Fitting an antibody to a NUDIX domain protein

We start with an antibody Fv that has no convincing way of sitting on its target, a NUDIX domain-containing protein from Nonomuraea. Every structure and binding outcome here is a computational prediction, not an experimental measurement.

The target: MPGSAGALVFVGGQALLLWRDPSGWEIPLGEIGPGEDAQVAAARHVEEQTGWRPGPLQPLIRVRSAGDDHAIFVANRASPGAEERRTMWVPVLRVQELIDEQAITSATTTAALLYQLADLLQVRAVH

The starting design: VH: EVQLVESGGGLVQPGGSLRLSCAASGFDIYGSSMHWVRQAPGKGLEWVAGIKALRGRFYYADSVKGRFTISADTSKNTAYLQMNSLRAEDTAVYYCARPNHHSPFSLAYWGQGTLVTVSS VL: DIQMTQSPSSLSASVGDRVTITCRASQDLQNVLAWYQQKPGKAPKLLISWATRLQSGVPSRFSGSGSGTDFTLTISSLQPEDFATYYCQQTISRPNTFGQGTKVEIK

Here is the predicted structure of the unmutated complex.
Amino acid sequence: MPGSAGALVFVGGQALLLWRDPSGWEIPLGEIGPGEDAQVAAARHVEEQTGWRPGPLQPLIRVRSAGDDHAIFVANRASPGAEERRTMWVPVLRVQELIDEQAITSATTTAALLYQLADLLQVRAVH
Amino acid sequence: EVQLVESGGGLVQPGGSLRLSCAASGFDIYGSSMHWVRQAPGKGLEWVAGIKALRGRFYYADSVKGRFTISADTSKNTAYLQMNSLRAEDTAVYYCARPNHHSPFSLAYWGQGTLVTVSS
Amino acid sequence: DIQMTQSPSSLSASVGDRVTITCRASQDLQNVLAWYQQKPGKAPKLLISWATRLQSGVPSRFSGSGSGTDFTLTISSLQPEDFATYYCQQTISRPNTFGQGTKVEIK
């Protein structure tokens, strides 16, 4: 059903983003291949696009709009790969500033990050 | 091309007031944070105040809280620093600055500065 | 408030030397640390953001490292134009405090 899959790699309060011209910082995201499971595609895109190997993925959010259907997962662990990419680890508590500055403009990236931020704030509020 | 031009500095007596202006071009100040940073003669940099006009948020260093007011007029694309109850230790060059949109946590663009001298 | 302490306060070095300036924070900054260069009579110039990210147009002899509370600015081979004062700044929390500065003098 979804045409694309991606993942938010979220470690130590920080999200792994990559720079894409012209839209800005984005989570890794790409098409699901023929016969490929969405979770497998998301993990593949993380490694191919960032060079990091994600740990176990869990569902995070499904982003649907006219003609688009993105299955987004979260990984709470990652191992660095051999190759450096144009990536950055961004404190998720500061992502609103990146959105305000138009450094993040992708709707899917925005939704994933704000959803994770809301979850983080719920945990902190309980304590 | 991003440009920031400060004006309004000058000589003022202790207890007096001045309003500094930071005229911005090449970007819309509404969507960016704007900051004032000062440097006393022969001293280091001190962050003074910041504004996020989009969010209606204003921030001050403790040394100026209650005496200085940061504001913005988005129709003129200009930020202001109203400085009241000035003291000799407020003597400094005042810079306005803004972050790079790629990295909002650092000040990538700076004006040339405007000198404020507080002296009897 | 987060206190930022730079070391050393000043140093003298020869052209070609490797120069290291440190910045220590009183609280965890994660990677939210910037480095600036300031020459006399000029506004500061951003060198490094995010502790390690070199700004466009900044020579590759400049590098930043560190995370948490300890950060380093390194100039791998000092050039005559690097005579300046260097500042670190944290922006993880307000007030967005600067270090006291490190003056680099060329012998």
């Amino acid at each position: 059903m979804p045409g694309s899959a991606g993942a938010l790699v979220f470690v130590g309060g920080q999200a792994l983003l990559l720079w894409r011209d012209p839209s800005g910082w984005e989570i890794p995201l790409g098409e699901i291949g023929p016969g490929e499971d969405a979770q497998v595609a998301a993990a593949r895109h993380v490694e191919e696009q960032t060079g990091w190997r994600p740990g176990p993925l869990q569902p995070l959010i499904r982003v649907r709009s006219a003609g688009d259907d993105h299955a987004i997962f979260v990984a709470n662990r990652a191992s660095p790969g051999a190759e450096e990419r144009r990536t950055m680890w961004v404190p998720v508590l500061r992502v609103q500033e990146l959105i305000d500055e138009q450094a993040i403009t992708s709707a899917t990236t925005t939704a994933a990050l704000l959803y994770q931020l809301a979850d983080l704030l719920q945990v902190r509020a309980v304590h | 091309e991003v440009q920031l031009v400060e004006s309004g500095g000058g000589l003022v007596q202790p207890g007096g007031s001045l309003r500094l202006s930071c005229a911005a071009s090449g970007f819309d100040i509404y969507g960016s944070s704007m900051h004032w940073v000062r440097q006393a003669p022969g001293k280091g940099l001190e962050w003074v105040a910041g504004i996020k006009a989009l969010r209606g948020r204003f921030y001050y260093a403790d040394s100026v809280k209650g005496r200085f007011t940061i504001s913005a007029d988005t129709s003129k694309n200009t930020a202001y620093l109203q400085m009241n109850s000035l003291r000799a230790e407020d003597t400094a060059v005042y810079y306005c600055a803004r972050p790079n949109h790629h990295s909002p946590f650092s000040l990538a663009y700076w004006g040339q500065g405007t000198l404020v001298t507080v002296s009897s | 408030d987060i206190q930022m302490t730079q070391s050393p306060s000043s140093l003298s070095a020869s052209v070609g030397d490797r120069v290291t300036i440190t910045c220590r924070a009183s609280q965890d900054l994660q990677n939210v640390l910037a480095w600036y260069q300031q020459k006399p009579g000029k506004a500061p110039k951003l060198l490094i953001s995010w502790a390690t990210r070199l700004q466009s147009g900044v020579p590759s002899r400049f590098s930043g490292s560190g995370s948490g509370t300890d950060f380093t600015l390194t100039i791998s081979s000092l050039q005559p134009e690097d005579f300046a004062t260097y500042y670190c700044q944290q922006t993880i929390s307000r007030p967005n405090t600067f270090g006291q500065g490190t003056k680099v003098e060329i012998k």

Numbering runs sequentially along each chain, and antibody residues are labelled heavy or light. Each mutant is compared with the template, our best design so far.

We begin with light Arg53Tyr in CDR-L2, where the arginine has no contacts we can trust. This swap is expected to raise affinity. The tyrosine lies against target Trp25, Arg86 and Met88 and hydrogen bonds to Arg86. A neutral ring probably suits this greasy patch, with its nearby positive charge, better than arginine does. This becomes the template.

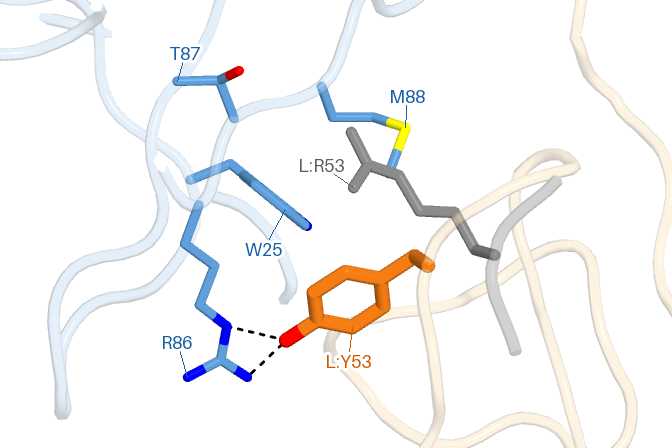
Light Arg53Tyr by target Trp25, Arg86 and Met88, with the old side chain gray, the new one orange and target residues blue. Here and below, any dashes link polar atoms that lie close in one sampled model; the description keeps to bonds found in a majority of the models.

Now take heavy Phe105Ile in CDR-H3, where the ring rests on target Arg94 and Glu97. Predicted affinity falls. The model can no longer place the antibody reliably, perhaps because a short, branched side chain cannot cover the same surface.

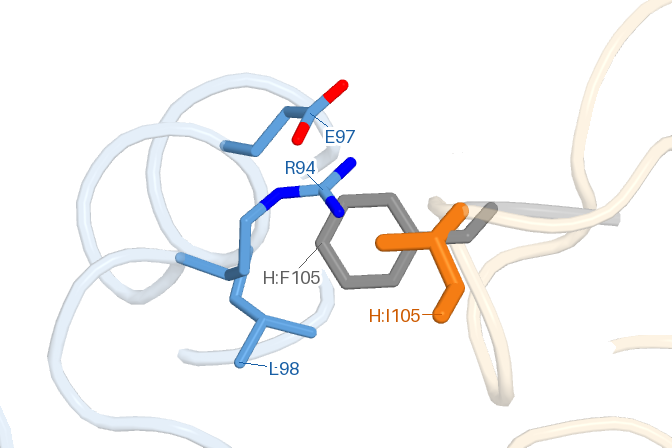
Heavy Phe105Ile by target Arg94, Glu97 and Leu98.

Light Thr91His, in CDR-L3, changes a residue whose backbone hydrogen bonds to target Arg94. The mutant is predicted to bind about as before. The bond survives, as we might expect when the side chain takes no part in it. We keep threonine.

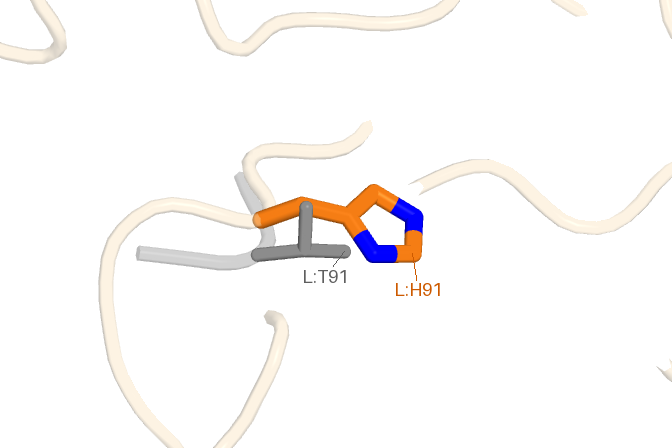
Light Thr91His, with no target residue near enough to be drawn.

Heavy Ser32Ala, in CDR-H1, replaces a serine that only grazes target Glu101. Modelled binding holds roughly steady. Alanine grazes it too, and a new salt bridge from heavy Arg98 to that glutamate brings no clear benefit. The serine stays.

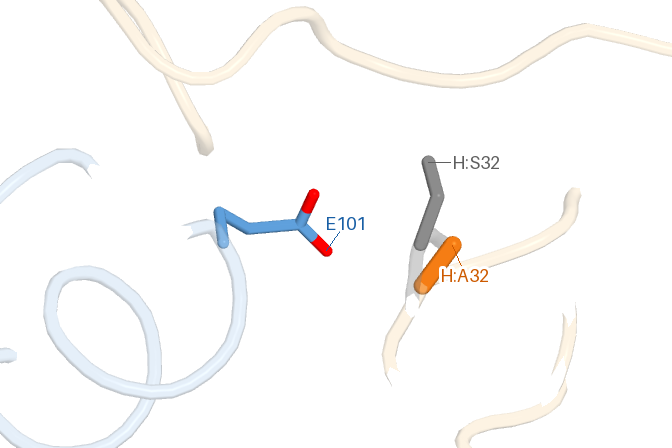
Heavy Ser32Ala by target Glu101.

Light Tyr53Thr removes the ring lying on target Trp25, Arg86 and Met88. This mutant may well bind less tightly than the template, by the model's estimate. The pose becomes uncertain, and threonine is probably too small to span the patch.

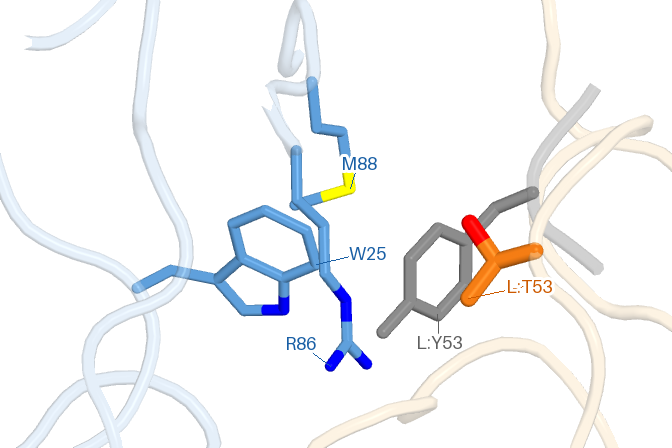
Light Tyr53Thr by target Trp25, Arg86 and Met88.

In CDR-L1, light Val32Asp replaces a valine resting on target Pro91. The prediction is worse binding. Again there is no dependable pose; a charge held close to the backbone may sit badly against the proline.

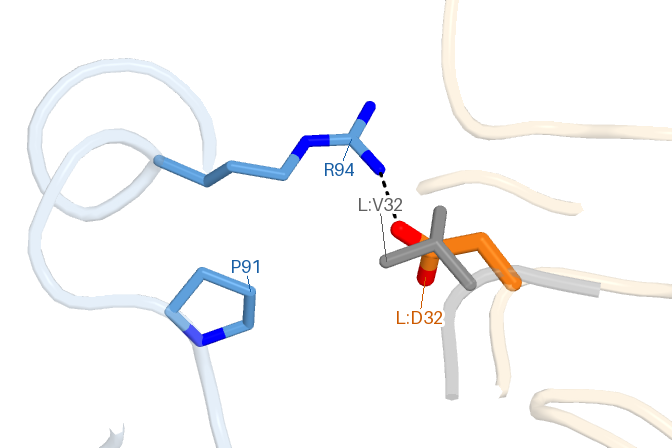
Light Val32Asp by target Pro91 and Arg94.

Back in CDR-H3 we have heavy His102Glu. The histidine leans on target Trp19 and makes a backbone hydrogen bond to Trp25. The swap is expected to raise affinity. Glutamate keeps both contacts, and heavy His101 gains a hydrogen bond to the backbone of target Glu101. That bond may help, as may a negative charge near target Arg86. We carry this forward.

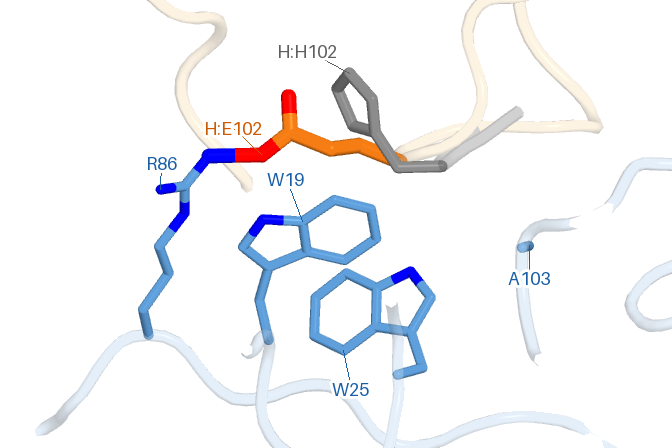
Heavy His102Glu by target Trp19, Trp25 and Arg86.

Next come heavy Leu54Lys and light Gln30Ser together. The leucine, in CDR-H2, lies against target Asp100, and the glutamine, in CDR-L1, hydrogen bonds to target Gln14. Computed affinity falls. Serine keeps the bond, while lysine hardly reaches the aspartate despite its opposite charge. Lost packing could explain it, but we cannot separate the swaps.

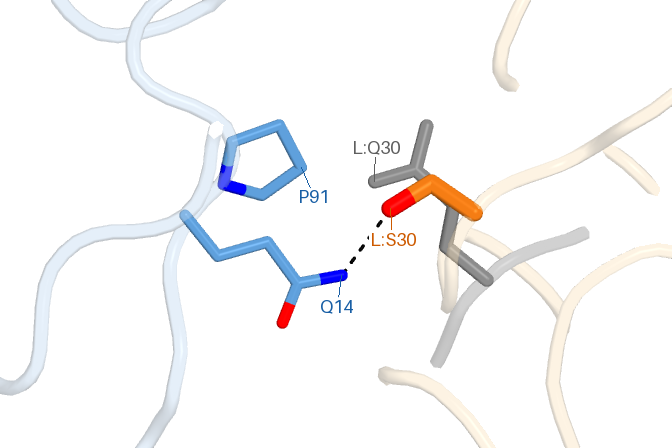
Light Gln30Ser by target Gln14 and Pro91.

Now pair light Gln30Ser with heavy Phe105Leu. In this template the ring touches target Arg94, Glu97 and Leu98, and the glutamine still bonds to target Gln14. The mutant is predicted to bind less readily. Serine again holds its bond, and light Ile92 gains a backbone hydrogen bond to target Arg94, but leucine loses touch with target Leu98. Either swap could be responsible.

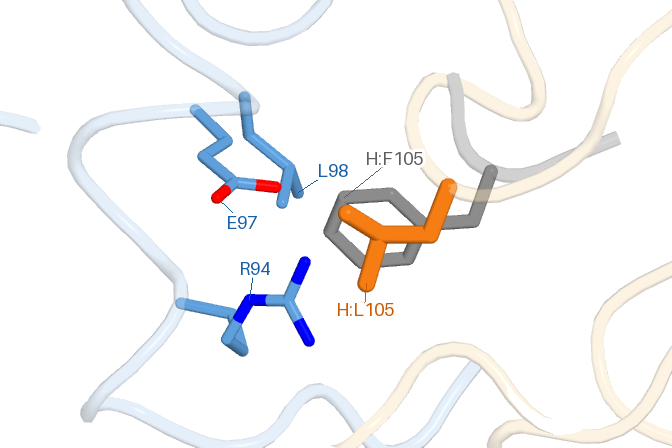
Heavy Phe105Leu by target Arg94, Glu97 and Leu98.

Heavy Pro104Thr alters a CDR-H3 proline nestled against target Leu98, Glu101 and Ala103. Modelled binding weakens. Threonine touches the same residues, so the contacts do not explain it; proline's stiffness may hold the loop in shape.

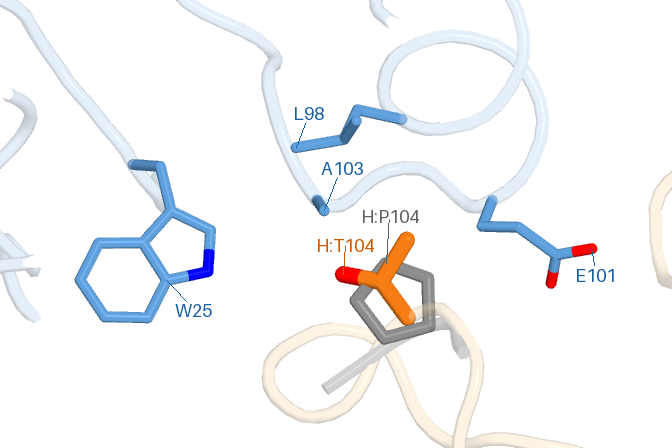
Heavy Pro104Thr by target Leu98, Glu101 and Ala103.

Heavy Phe105Gln puts an amide where the ring meets target Arg94, Glu97 and Leu98. The model suggests this mutant binds far less tightly, and it finds no reliable pose. Although arginine and glutamate are charged, the surface they form with leucine seems to want a nonpolar cover.

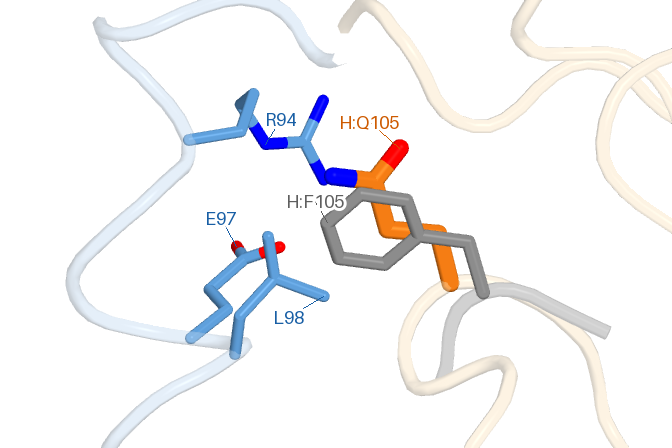
Heavy Phe105Gln by target Arg94, Glu97 and Leu98.

Light Tyr53Gly strips away the side chain covering target Trp25, Arg86 and Met88. The prediction is worse binding. Glycine makes no lasting contact, which supports the idea that this patch wants a broad ring.

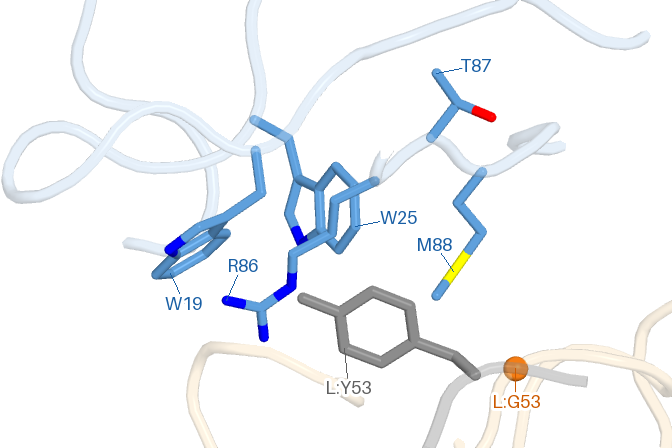
Light Tyr53Gly by target Trp25, Arg86 and Met88.

Consider heavy Ser32Asn with heavy Arg55Asp. The serine brushes target Glu101, while the CDR-H2 arginine lies on target Gln96 and forms a salt bridge with Asp100. The pair is expected to lower affinity sharply. Asparagine finds no stable partner, and the new aspartate faces target Asp100, negative against negative. Heavy Ser33 loses its backbone bond to target Glu101, and heavy Leu54 leaves target Asp100. Light Arg94 also moves away from target Arg94. Charge reversal is the likely culprit, though it is not tested alone.

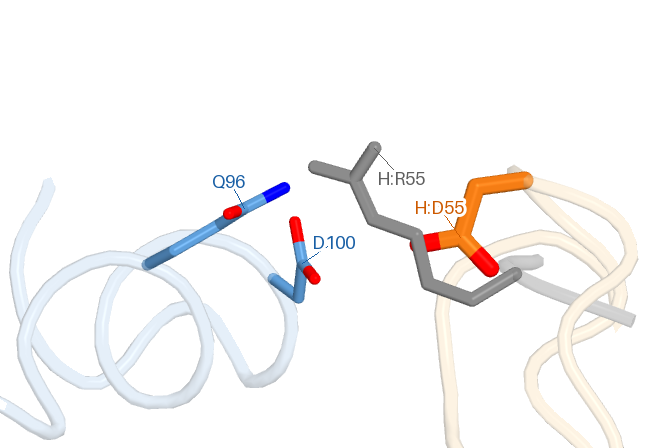
Heavy Arg55Asp by target Gln96 and Asp100.

Heavy Phe105Tyr adds just a hydroxyl to the ring on target Arg94, Glu97 and Leu98. Predicted affinity falls steeply. Tyrosine hydrogen bonds to the backbone of target Arg94 but gives up Leu98. Making room for the hydroxyl probably shifts the ring out of a snug seat.

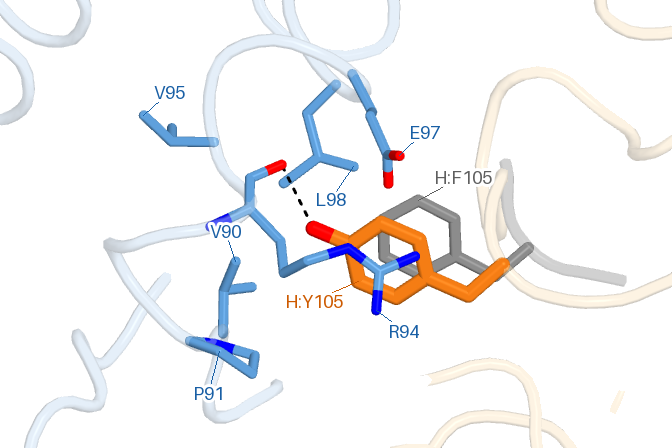
Heavy Phe105Tyr by target Pro91, Arg94, Glu97 and Leu98.

Now combine heavy Gly31Asp and heavy His101Arg. The CDR-H1 glycine skims target Asp100 and Glu101; the CDR-H3 histidine touches target Gln102 and bonds to the backbone of target Glu101. The mutant is predicted to bind far more readily. Aspartate remains at the margin, now also brushing target Gln102. Arginine lies against target Trp19 and Gln102 and hydrogen bonds to the backbones of Pro22, Ser23 and Gln102. Elsewhere, light Arg94 loses both a salt bridge to target Glu97 and an unfavorable approach to target Arg94. The new arginine's reach and many hydrogen bond donors offer a plausible explanation, but neither swap is isolated. Both enter the template.

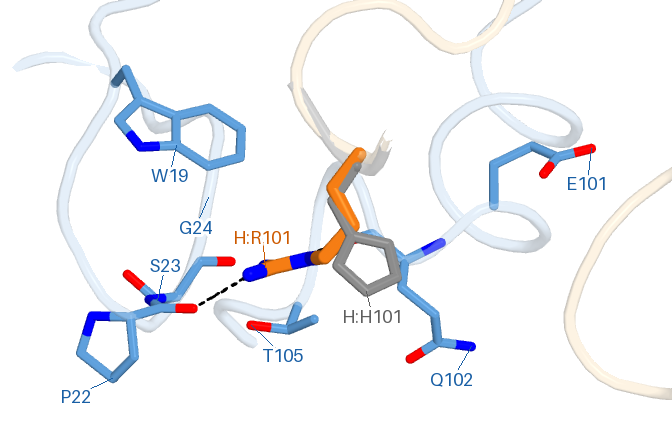
Heavy His101Arg by target Trp19, Pro22, Ser23 and Gln102.

Light Val32Glu replaces a valine that by now only just reaches target Arg94. Modelled binding improves. Glutamate lies along that arginine and forms a salt bridge with it, while light Gln30 gains packing against target Gln14 and a bond to the backbone of Gly12. Why does aspartate fare differently here? Glutamate's extra carbon may carry the charge far enough, although the template has changed too. We keep it.

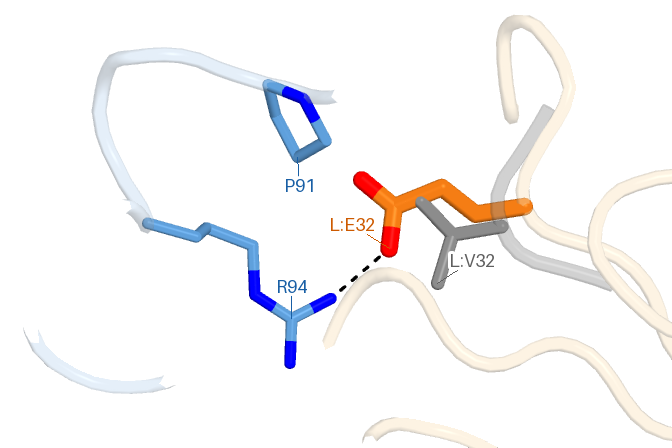
Light Val32Glu by target Pro91 and Arg94.

That gives our best design, carrying light Arg53Tyr and Val32Glu with heavy Gly31Asp, His101Arg and His102Glu. It has a confidently modelled interface and is predicted to bind far better than the start.

The final design: VH: EVQLVESGGGLVQPGGSLRLSCAASGFDIYDSSMHWVRQAPGKGLEWVAGIKALRGRFYYADSVKGRFTISADTSKNTAYLQMNSLRAEDTAVYYCARPNRESPFSLAYWGQGTLVTVSS VL: DIQMTQSPSSLSASVGDRVTITCRASQDLQNELAWYQQKPGKAPKLLISWATYLQSGVPSRFSGSGSGTDFTLTISSLQPEDFATYYCQQTISRPNTFGQGTKVEIK

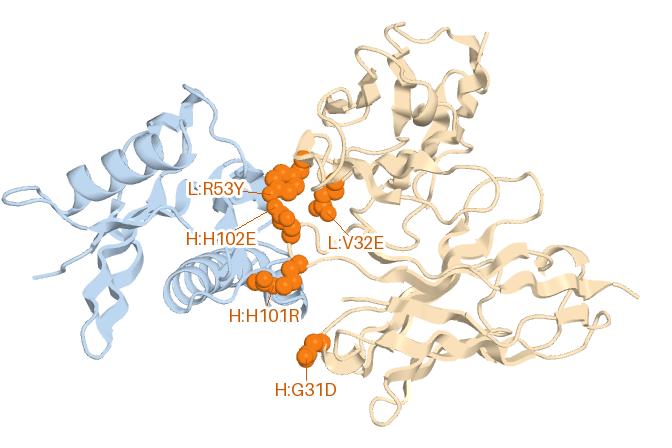
The final complex, with the target pale blue, the antibody pale orange and side chains that differ from the start as orange spheres.

So what does this target want? The predictions favor aromatic cover in two places: heavy Phe105 over target Pro91, Arg94, Glu97 and Leu98, and light Tyr53 over target Trp25 and Met88, alongside light Trp50. They also favor proline at heavy 104 and a long arginine at heavy 101 reaching the target's backbone, the latter tested only together with heavy Asp31.

Around these, the favored design matches charges. Light Glu32 pairs with target Arg94, heavy Arg55 with target Asp100, heavy Lys52 with target Glu97 and, in the final model, heavy Glu102 with target Arg86. Light Arg94 again sits near target Arg94, an unresolved repulsion.

The predictions argue against shrinking either tested ring, adding polarity at heavy 105, putting the shorter acid at light 32 and, probably, facing target Asp100 with another acid. And as tyrosine at heavy 105 suggests, a new hydrogen bond need not repay lost packing.